# A Nanobody on the Strand-and-Helix Face of an NTF2-Family Protein

The surface covered here joins two kinds of structure. Neighbouring strands offer a greasy patch edged by a proline, and a helix beside them carries arginines and glutamates. The target is a nuclear transport factor 2 family protein from the Sinorhizobium/Ensifer group, and the binder is a nanobody that reaches it mostly through its third loop, CDR3. Every structure and every binding effect described below is a computed prediction; nothing has been measured.

Target sequence: MGTIDRAEIELPVQRQLEAYNARDIEAFMPWWADDCQYYAFPSTLLAGGAVEIRERHIERFKEPDLHGTVLTRIVVGNVVIDHETVARTFPEGKGEVDVVCIYEVENGKIAKAWFKISEQRHL

Starting nanobody sequence: QVQLQESGGGLVQAGGSLRVSCAASGRTISRYSMAWFRQAPGKEREFLAAMNVSGSTKYGDSVRGRFTISRDYAKNSVDLQLDGLRPEDTAVYYCAANLDIDGGFYVGSTVYWGQGTQVTVSS

In silico complex, binder last:
């Protein structure tokens, strides 16, 4: 019972991460609710709804070294919290950021998300 | 999509100040990370400053302490105040906009560019 509930909650988060790392927008988008609200933590709306989320990620997926690695995952009820390191390309060169990713999952899809970028490191 | 037009370039003596401005049209700048770059003849484009959607700023090492980025929502513009100018600051100054998450300006994704404004610093 509880294991199935956890696996159900994690599934959209895990699948969108796999698609993100493949930079595959068509595999990425099914895991986001049509009206998903996408925030910079705590309350800055970056994208309202799946159309805007797609627009943002089409652009992001053009980064050649884009890759997120989950270091720690916490699941509490319908909320998934991931500490990720994300490889990114900055004006100064290649680097990484630490990101706290918070996902609220409903009906097999991500219904709300919040991101807090904590630290940038240069490689 | 967003369209960017720089202005305020010109000739200035060493030690002087200049303010370059980037007017945006087509979209409000509130949804973009905004940045300034410059390119001198025979050199690669150099990152100067960025401001993300939350208002956090980042500066290139060569201009930290001398240049200040700011936004004016009423004019839908982003400005760069250039202080303590030196002959090596002579370049075409470019405004850029990026649809990305709150954590910086990322160069691997699509960037919308202005046409540039010339800044010339005489001895």
């Amino acid at each position: 019972m509880g294991t199935i509930d956890r696996a159900e909650i994690e599934l959209p988060v895990q699948r969108q991460l796999e698609a993100y790392n493949a930079r595959d927008i068509e595999a990425f988008m099914p895991w986001w609710a049509d009206d998903c609200q996408y925030y910079a933590f705590p309350s800055t709306l970056l994208a309202g709804g799946a159309v805007e989320i797609r627009e943002r990620h089409i652009e992001r997926f053009k980064e050649p070294d884009l890759h997120g690695t989950v270091l720690t995952r916490i699941v509490v009820g319908n909320v998934v919290i991931d500490h990720e390191t994300v490889a990114r390309t900055f004006p100064e060169g290649k680097g990484e950021v630490d990101v706290v990713c918070i996902y609220e999952v409903e009906n097999g899809k991500i219904a709300k998300a919040w991101f807090k970028i904590s630290e940038q490191r240069h490689l | 999509q967003v369209q960017l037009q720089e202005s305020g370039g010109g000739l200035v003596q060493a030690g002087g100040s200049l303010r370059v401005s980037c007017a945006a049209s087509g979209r409000t700048i509130s949804r973009y990370s905004m940045a300034w770059f410059r390119q001198a003849p025979g050199k690669e484009r150099e990152f100067l400053a960025a401001m993300n959607v939350s208002g956090s700023t980042k500066y290139g090492d060569s201009v930290r302490g001398r240049f200040t980025i700011s936004r004016d929502y009423a004019k839908n513009s982003v400005d760069l105040q250039l202080d303590g100018l030196r002959p090596e600051d002579t370049a075409v100054y470019y405004c850029a906009a990026n649809l990305d998450i709150d954590g910086g300006f990322y160069v691997g994704s699509t960037v919308y560019w202005g046409q540039g404004t010339q800044v010339t610093v005489s001895s």

Residues are numbered sequentially along each chain, not by an antibody scheme. In the starting model, binder Tyr106 packs against target Arg88 and Phe90, while binder Val107 pairs backbone to backbone with target Thr89. Binder Phe37 and Phe47, from the framework, rest on target Pro91, and binder Lys58, in CDR2, forms a salt bridge with target Glu92. This design is the first template.

## 1. V107L/S109D

Both substitutions lie in CDR3. Val107 packs on target Thr89 and Pro91 as well as making its backbone hydrogen bond; Ser109 has only slight contact with target Glu59, Arg60, Lys62 and Glu63. Introduced into the template, V107L/S109D is predicted to produce a gain in binding to the target, and both changes are carried forward. Leu107 keeps the backbone pairing and the contact with Pro91, while Asp109 forms salt bridges with target Arg60 and Arg88. The binder also shifts: Asp102 now hydrogen-bonds target Gln120 and Phe105 meets Pro91, but Arg31 loses its salt bridge with target Glu52. The new acid between two arginines is a likely contributor, though the pair is not separated.

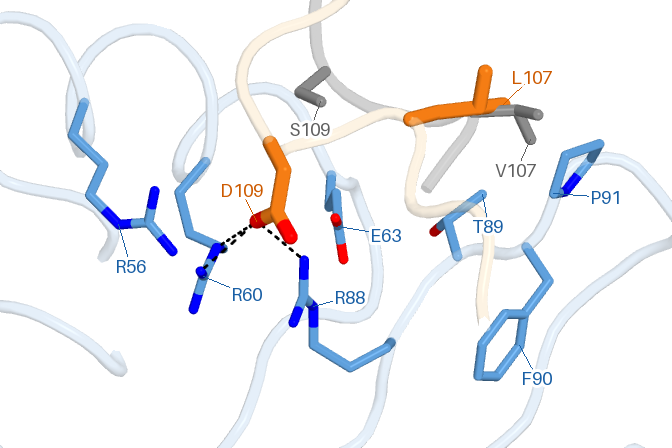
V107L and S109D near target Arg60, Arg88, Thr89 and Pro91, with the old side chains in gray, the new ones in orange and the target's residues in blue. Throughout, dashed lines are the polar contacts of just the one model drawn; the discussion ignores those that don't recur across predictions.

## 2. G104S/F105L/Y106L

Three neighbours in CDR3 change together. Gly104 lightly touches target Gln120, Phe105 packs on target Pro91, and Tyr106 lies against target Arg88, Phe90 and Val97. Against the target, the G104S/F105L/Y106L mutant is predicted to perform far worse than the template, which is retained. The model settles on no reliable pose, so no replacement contacts can be read. Losing two aromatic rings at once may strip away too much packing surface, but the trial cannot say which substitution matters most.

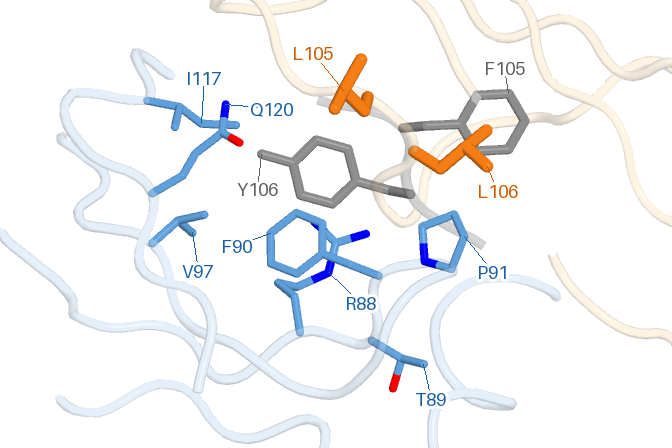
Y106L and F105L, laid onto the template's pose, near target Arg88, Phe90, Pro91 and Val97.

## 3. Y106E/D109S

Here Tyr106, packed on target Arg88, Phe90 and Val97, becomes an acid, and Asp109, salt-bridged to target Arg60 and Arg88, returns to the serine of the starting design. With Y106E/D109S, the overall complex seems far more loosely bound in the prediction, and the template stands. Again the binder has no dependable placement. One substitution puts a charge where an aromatic ring met Phe90 and Val97, and the other removes a charge that faced two arginines; either could plausibly hurt.

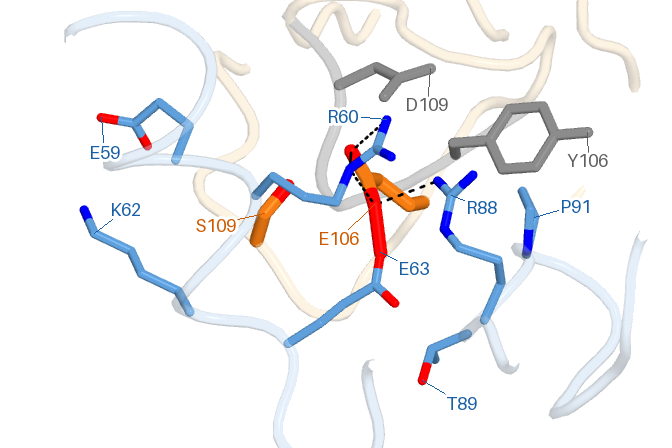
Y106E and D109S near target Arg60, Glu63, Arg88 and Thr89.

## 4. K58R/G103F/F105Y

Lys58 in CDR2 packs on target Glu92 and forms a salt bridge with it. In CDR3, Gly103 grazes target Gln120 and Phe105 packs on target Pro91. Introduced into the template, K58R/G103F/F105Y is predicted to produce a large loss in binding to the target, so none of the three is kept. The interface cannot be modelled with confidence. Arginine preserves the positive charge and tyrosine the aromatic ring, so the bulky phenylalanine replacing glycine is a reasonable suspect, but no more than that.

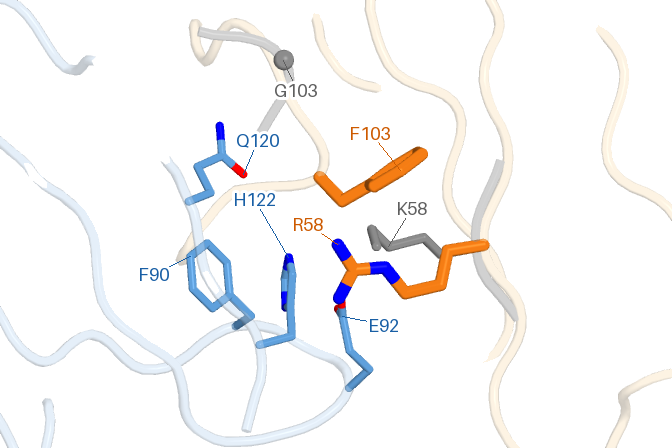
K58R and G103F, laid onto the template's pose, near target Glu92 and Gln120.

## 5. D102G/Y106L/L107Y

All three positions are in CDR3. Asp102 packs on target Ile117 and hydrogen-bonds Gln120 through both its backbone and its side chain. Tyr106 covers target Arg88, Phe90 and Val97, and Leu107 pairs with the Thr89 backbone while packing on Pro91. Against the target, the D102G/Y106L/L107Y mutant is predicted to perform far worse than the template, which remains in place. No trustworthy pose emerges. The glycine has no side chain to hydrogen-bond Gln120, and leucine lacks the ring of Tyr106; their separate costs are unknown.

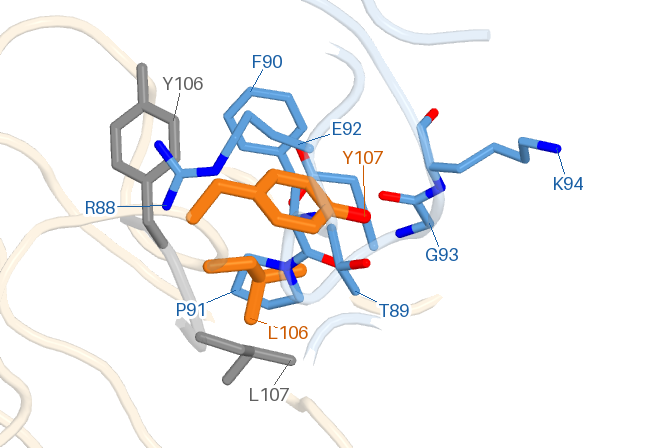
L107Y and Y106L, laid onto the template's pose, near target Arg88, Thr89, Phe90 and Pro91.

## 6. L99W/F105G/Y106K

Leu99, near the start of CDR3, makes only light contact with target Thr44 and Leu46. Phe105 packs on target Pro91, and Tyr106 on target Arg88, Phe90 and Val97. With L99W/F105G/Y106K, the overall complex seems far more loosely bound in the prediction, and the template is unchanged. The modelled binding mode is too uncertain to interpret. Lysine at 106 would bring a positive charge towards Arg88, a likely source of repulsion, while glycine at 105 gives up its packing surface.

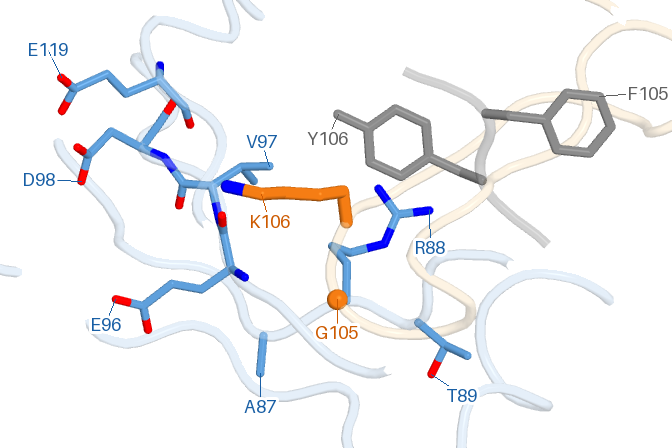
Y106K and F105G, laid onto the template's pose, near target Arg88, Thr89 and Val97.

## 7. F105V/L107Y

This pair leaves Tyr106 alone and alters the residues on either side. Phe105 packs on target Pro91; Leu107 does too, and also pairs backbone to backbone with target Thr89. Introduced into the template, F105V/L107Y is predicted to produce a large loss in binding to the target, and neither change is adopted. The position of the binder is left unresolved. Valine is smaller than phenylalanine and tyrosine bulkier than leucine, so the fit against Pro91 may suffer at both points.

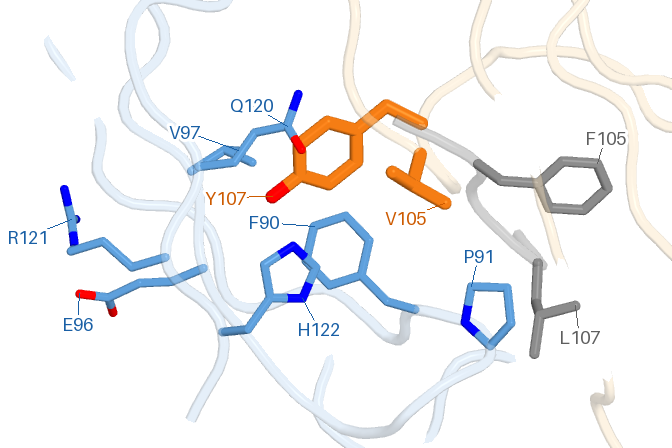
L107Y and F105V, laid onto the template's pose, near target Phe90, Pro91 and Val97.

## 8. K58R/F105E

Lys58 holds its salt bridge with target Glu92, and Phe105 its packing on target Pro91. The substitutions exchange one basic residue for another and an aromatic ring for an acid. Against the target, the K58R/F105E mutant is predicted to perform far worse than the template, which is kept. The prediction offers no firm set of contacts. Since arginine conserves the charge at 58, the more disruptive change is probably the glutamate, which is poorly suited to packing on a proline.

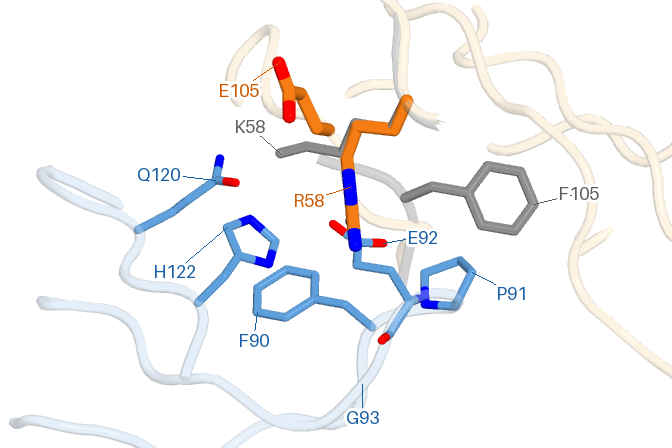
K58R and F105E, laid onto the template's pose, near target Pro91 and Glu92.

## 9. K58H

A single substitution tests the CDR2 lysine, which packs on target Glu92 and forms a salt bridge with it. With K58H, the overall complex seems more loosely bound in the prediction, so Lys58 stays. This time the pose is readable. His58 hydrogen-bonds Glu92 and packs on target Gln120, but the binder shifts: Asp102 loses its hydrogen bonds to Gln120, and Tyr106 its contact with target Val97. Histidine is mostly uncharged at neutral pH, which makes it a weaker partner for an acid than lysine.

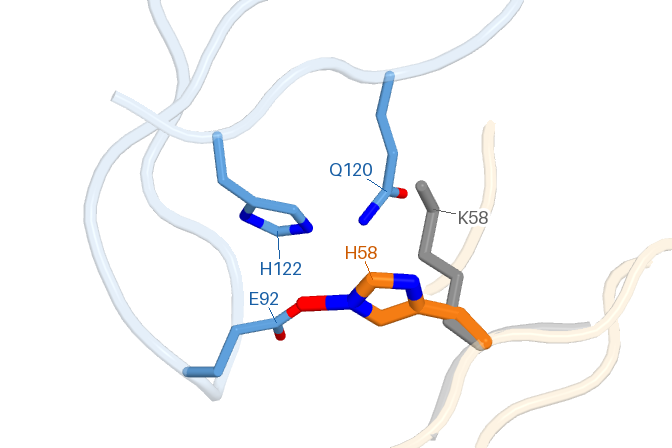
K58H near target Glu92, Gln120 and His122, with the template's binder laid onto the mutant's pose.

## 10. N98Q/G104N/F105L

Asn98 has no steady contact with the target. Gly104 lightly touches target Gln120, and Phe105 packs on target Pro91. Introduced into the template, N98Q/G104N/F105L is predicted to produce a gain in binding to the target, and all three changes are carried forward. Asn104 now packs on target Phe90 and Gln120, Leu105 keeps the contact with Pro91, and Leu107 adds contacts with Thr89 and Phe90. In exchange, Asp102 loses its hydrogen bonds to Gln120. The extra packing may outweigh that loss, though the contributions are not separated; Gln98 still touches nothing on the target.

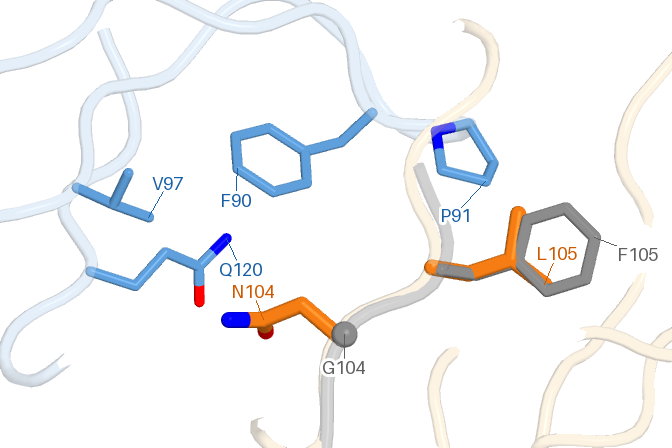
F105L and G104N near target Phe90, Pro91 and Gln120.

## 11. V111I

Val111, at the far end of CDR3, has no steady contact with the target. Against the target, the V111I mutant is predicted to perform better than the template, and Ile111 joins it. The new side chain makes no steady target contact either, so the interface does not explain the gain. An effect within the nanobody itself is possible, but the model does not show one.

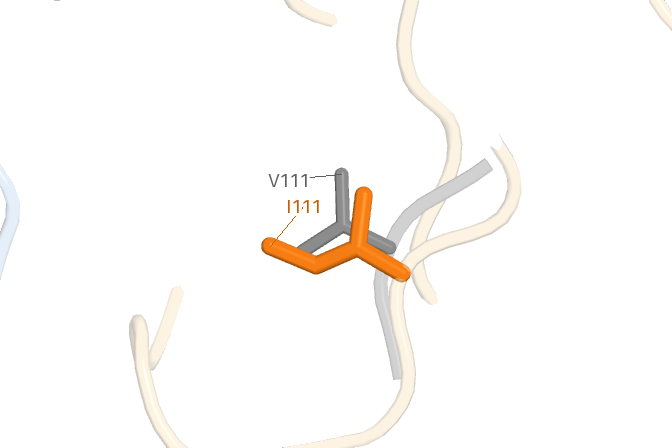
V111I within the binder, with no target residue close enough to be drawn.

## 12. L99G/Y106R

Leu99 lightly touches target Thr44 and Leu46, while Tyr106 packs on target Arg88, Phe90 and Val97. With L99G/Y106R, the overall complex seems far more loosely bound in the prediction, and the template persists. The modelled pose cannot be relied on. Arginine at 106 would place like charge near Arg88, a plausible penalty, though the loss of Leu99 may also count.

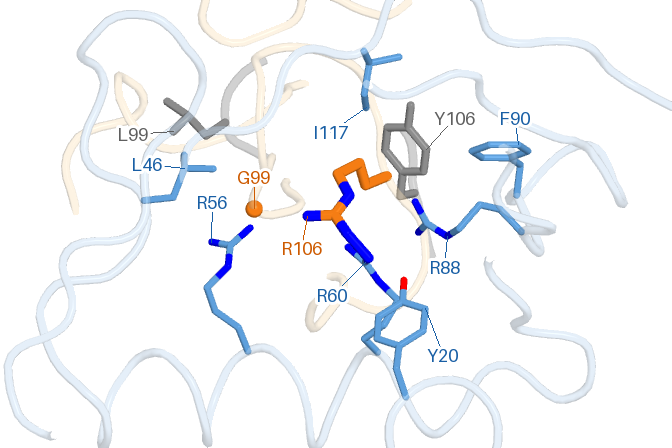
Y106R and L99G near target Leu46, Arg60, Arg88 and Phe90.

## 13. D102V/D109M

Two CDR3 acids become hydrophobic. Asp102 packs on target Ile117. Asp109 forms salt bridges with target Arg56, Arg60 and Arg88, despite having the like charge of Glu63 nearby. Introduced into the template, D102V/D109M is predicted to produce a large loss in binding to the target, so both acids remain. There is no confident new interface to describe. Methionine cannot form salt bridges with the three arginines, which probably matters, but the share due to D102V is unknown.

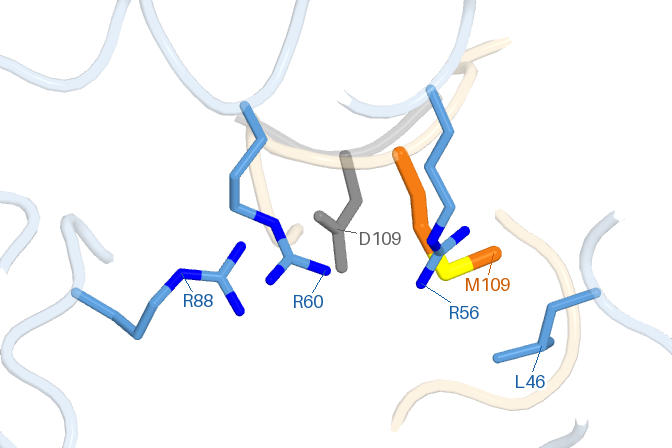
D109M, laid onto the template's pose, near target Arg56, Arg60 and Arg88.

## 14. Y106I/D109G

Tyr106, against target Arg88, Phe90 and Val97, becomes a branched aliphatic residue, and Asp109, with its salt bridges to target Arg56, Arg60 and Arg88, loses its side chain. Against the target, the Y106I/D109G mutant is predicted to perform far worse than the template, which is retained. The complex has no well-defined model. Isoleucine is hydrophobic but not aromatic, and glycine carries no charge, so both anchors are weakened together.

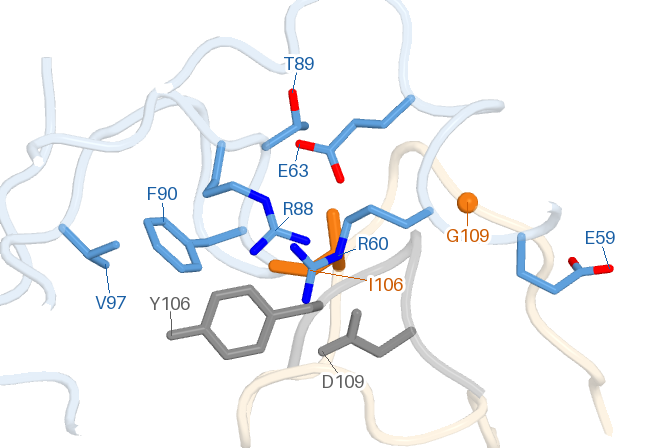
Y106I and D109G near target Arg60, Arg88, Phe90 and Val97.

## 15. Y106E

This substitution places an acid at 106 with nothing else altered. The tyrosine it replaces packs on target Arg88, Phe90 and Val97. With Y106E, the overall complex seems far more loosely bound in the prediction, and Tyr106 is kept. No reliable pose is found, but the effect belongs to this position alone. An acid might have been expected to suit Arg88; the result suggests that packing of the ring counts for more than that attraction.

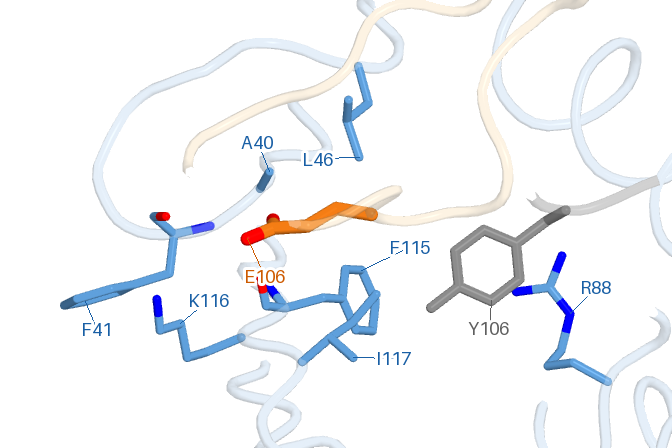
Y106E, laid onto the template's pose, near target Leu46, Arg88 and Ile117.

## The best design

The best design carries V107L, S109D, N98Q, G104N, F105L and V111I, and is predicted to bind far better than the starting nanobody.

Final nanobody sequence: QVQLQESGGGLVQAGGSLRVSCAASGRTISRYSMAWFRQAPGKEREFLAAMNVSGSTKYGDSVRGRFTISRDYAKNSVDLQLDGLRPEDTAVYYCAAQLDIDGNLYLGDTIYWGQGTQVTVSS

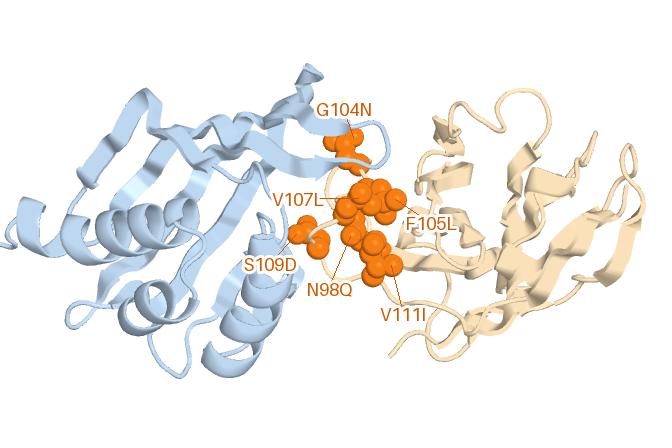
The whole final complex, with the target in pale blue, the binder in pale orange and the side chains that differ from the start as orange spheres.

## What this target wants from a binder

The predictions favor an aromatic residue at binder position 106, set against target Arg88, Phe90 and Val97. Glutamate alone there brings a large predicted loss, and leucine, isoleucine, lysine and arginine all appear in failed combinations. Beside it, position 107 favors leucine, which packs on Pro91 and keeps the backbone pairing with Thr89; tyrosine fails there twice, always in company.

Position 109 favors an acid facing Arg56, Arg60 and Arg88. Serine, methionine and glycine each accompany a large loss, though never alone. Position 58 favors lysine opposite Glu92: histidine is worse by itself, while arginine has been tried only alongside other changes and remains unsettled.

Position 105 favors a hydrophobic side chain of good size against Pro91. Phenylalanine and leucine both serve, whereas glycine, valine and glutamate occur only in failures with other substitutions. Asparagine at 104 adds contact with Phe90, and Asp102, next to Ile117, is best left alone until it is tested singly. The main things to avoid are charge in place of the ring at 106 and loss of the acid at 109. Position 111 is a reminder that a predicted gain can arise where the binder does not touch its target at all.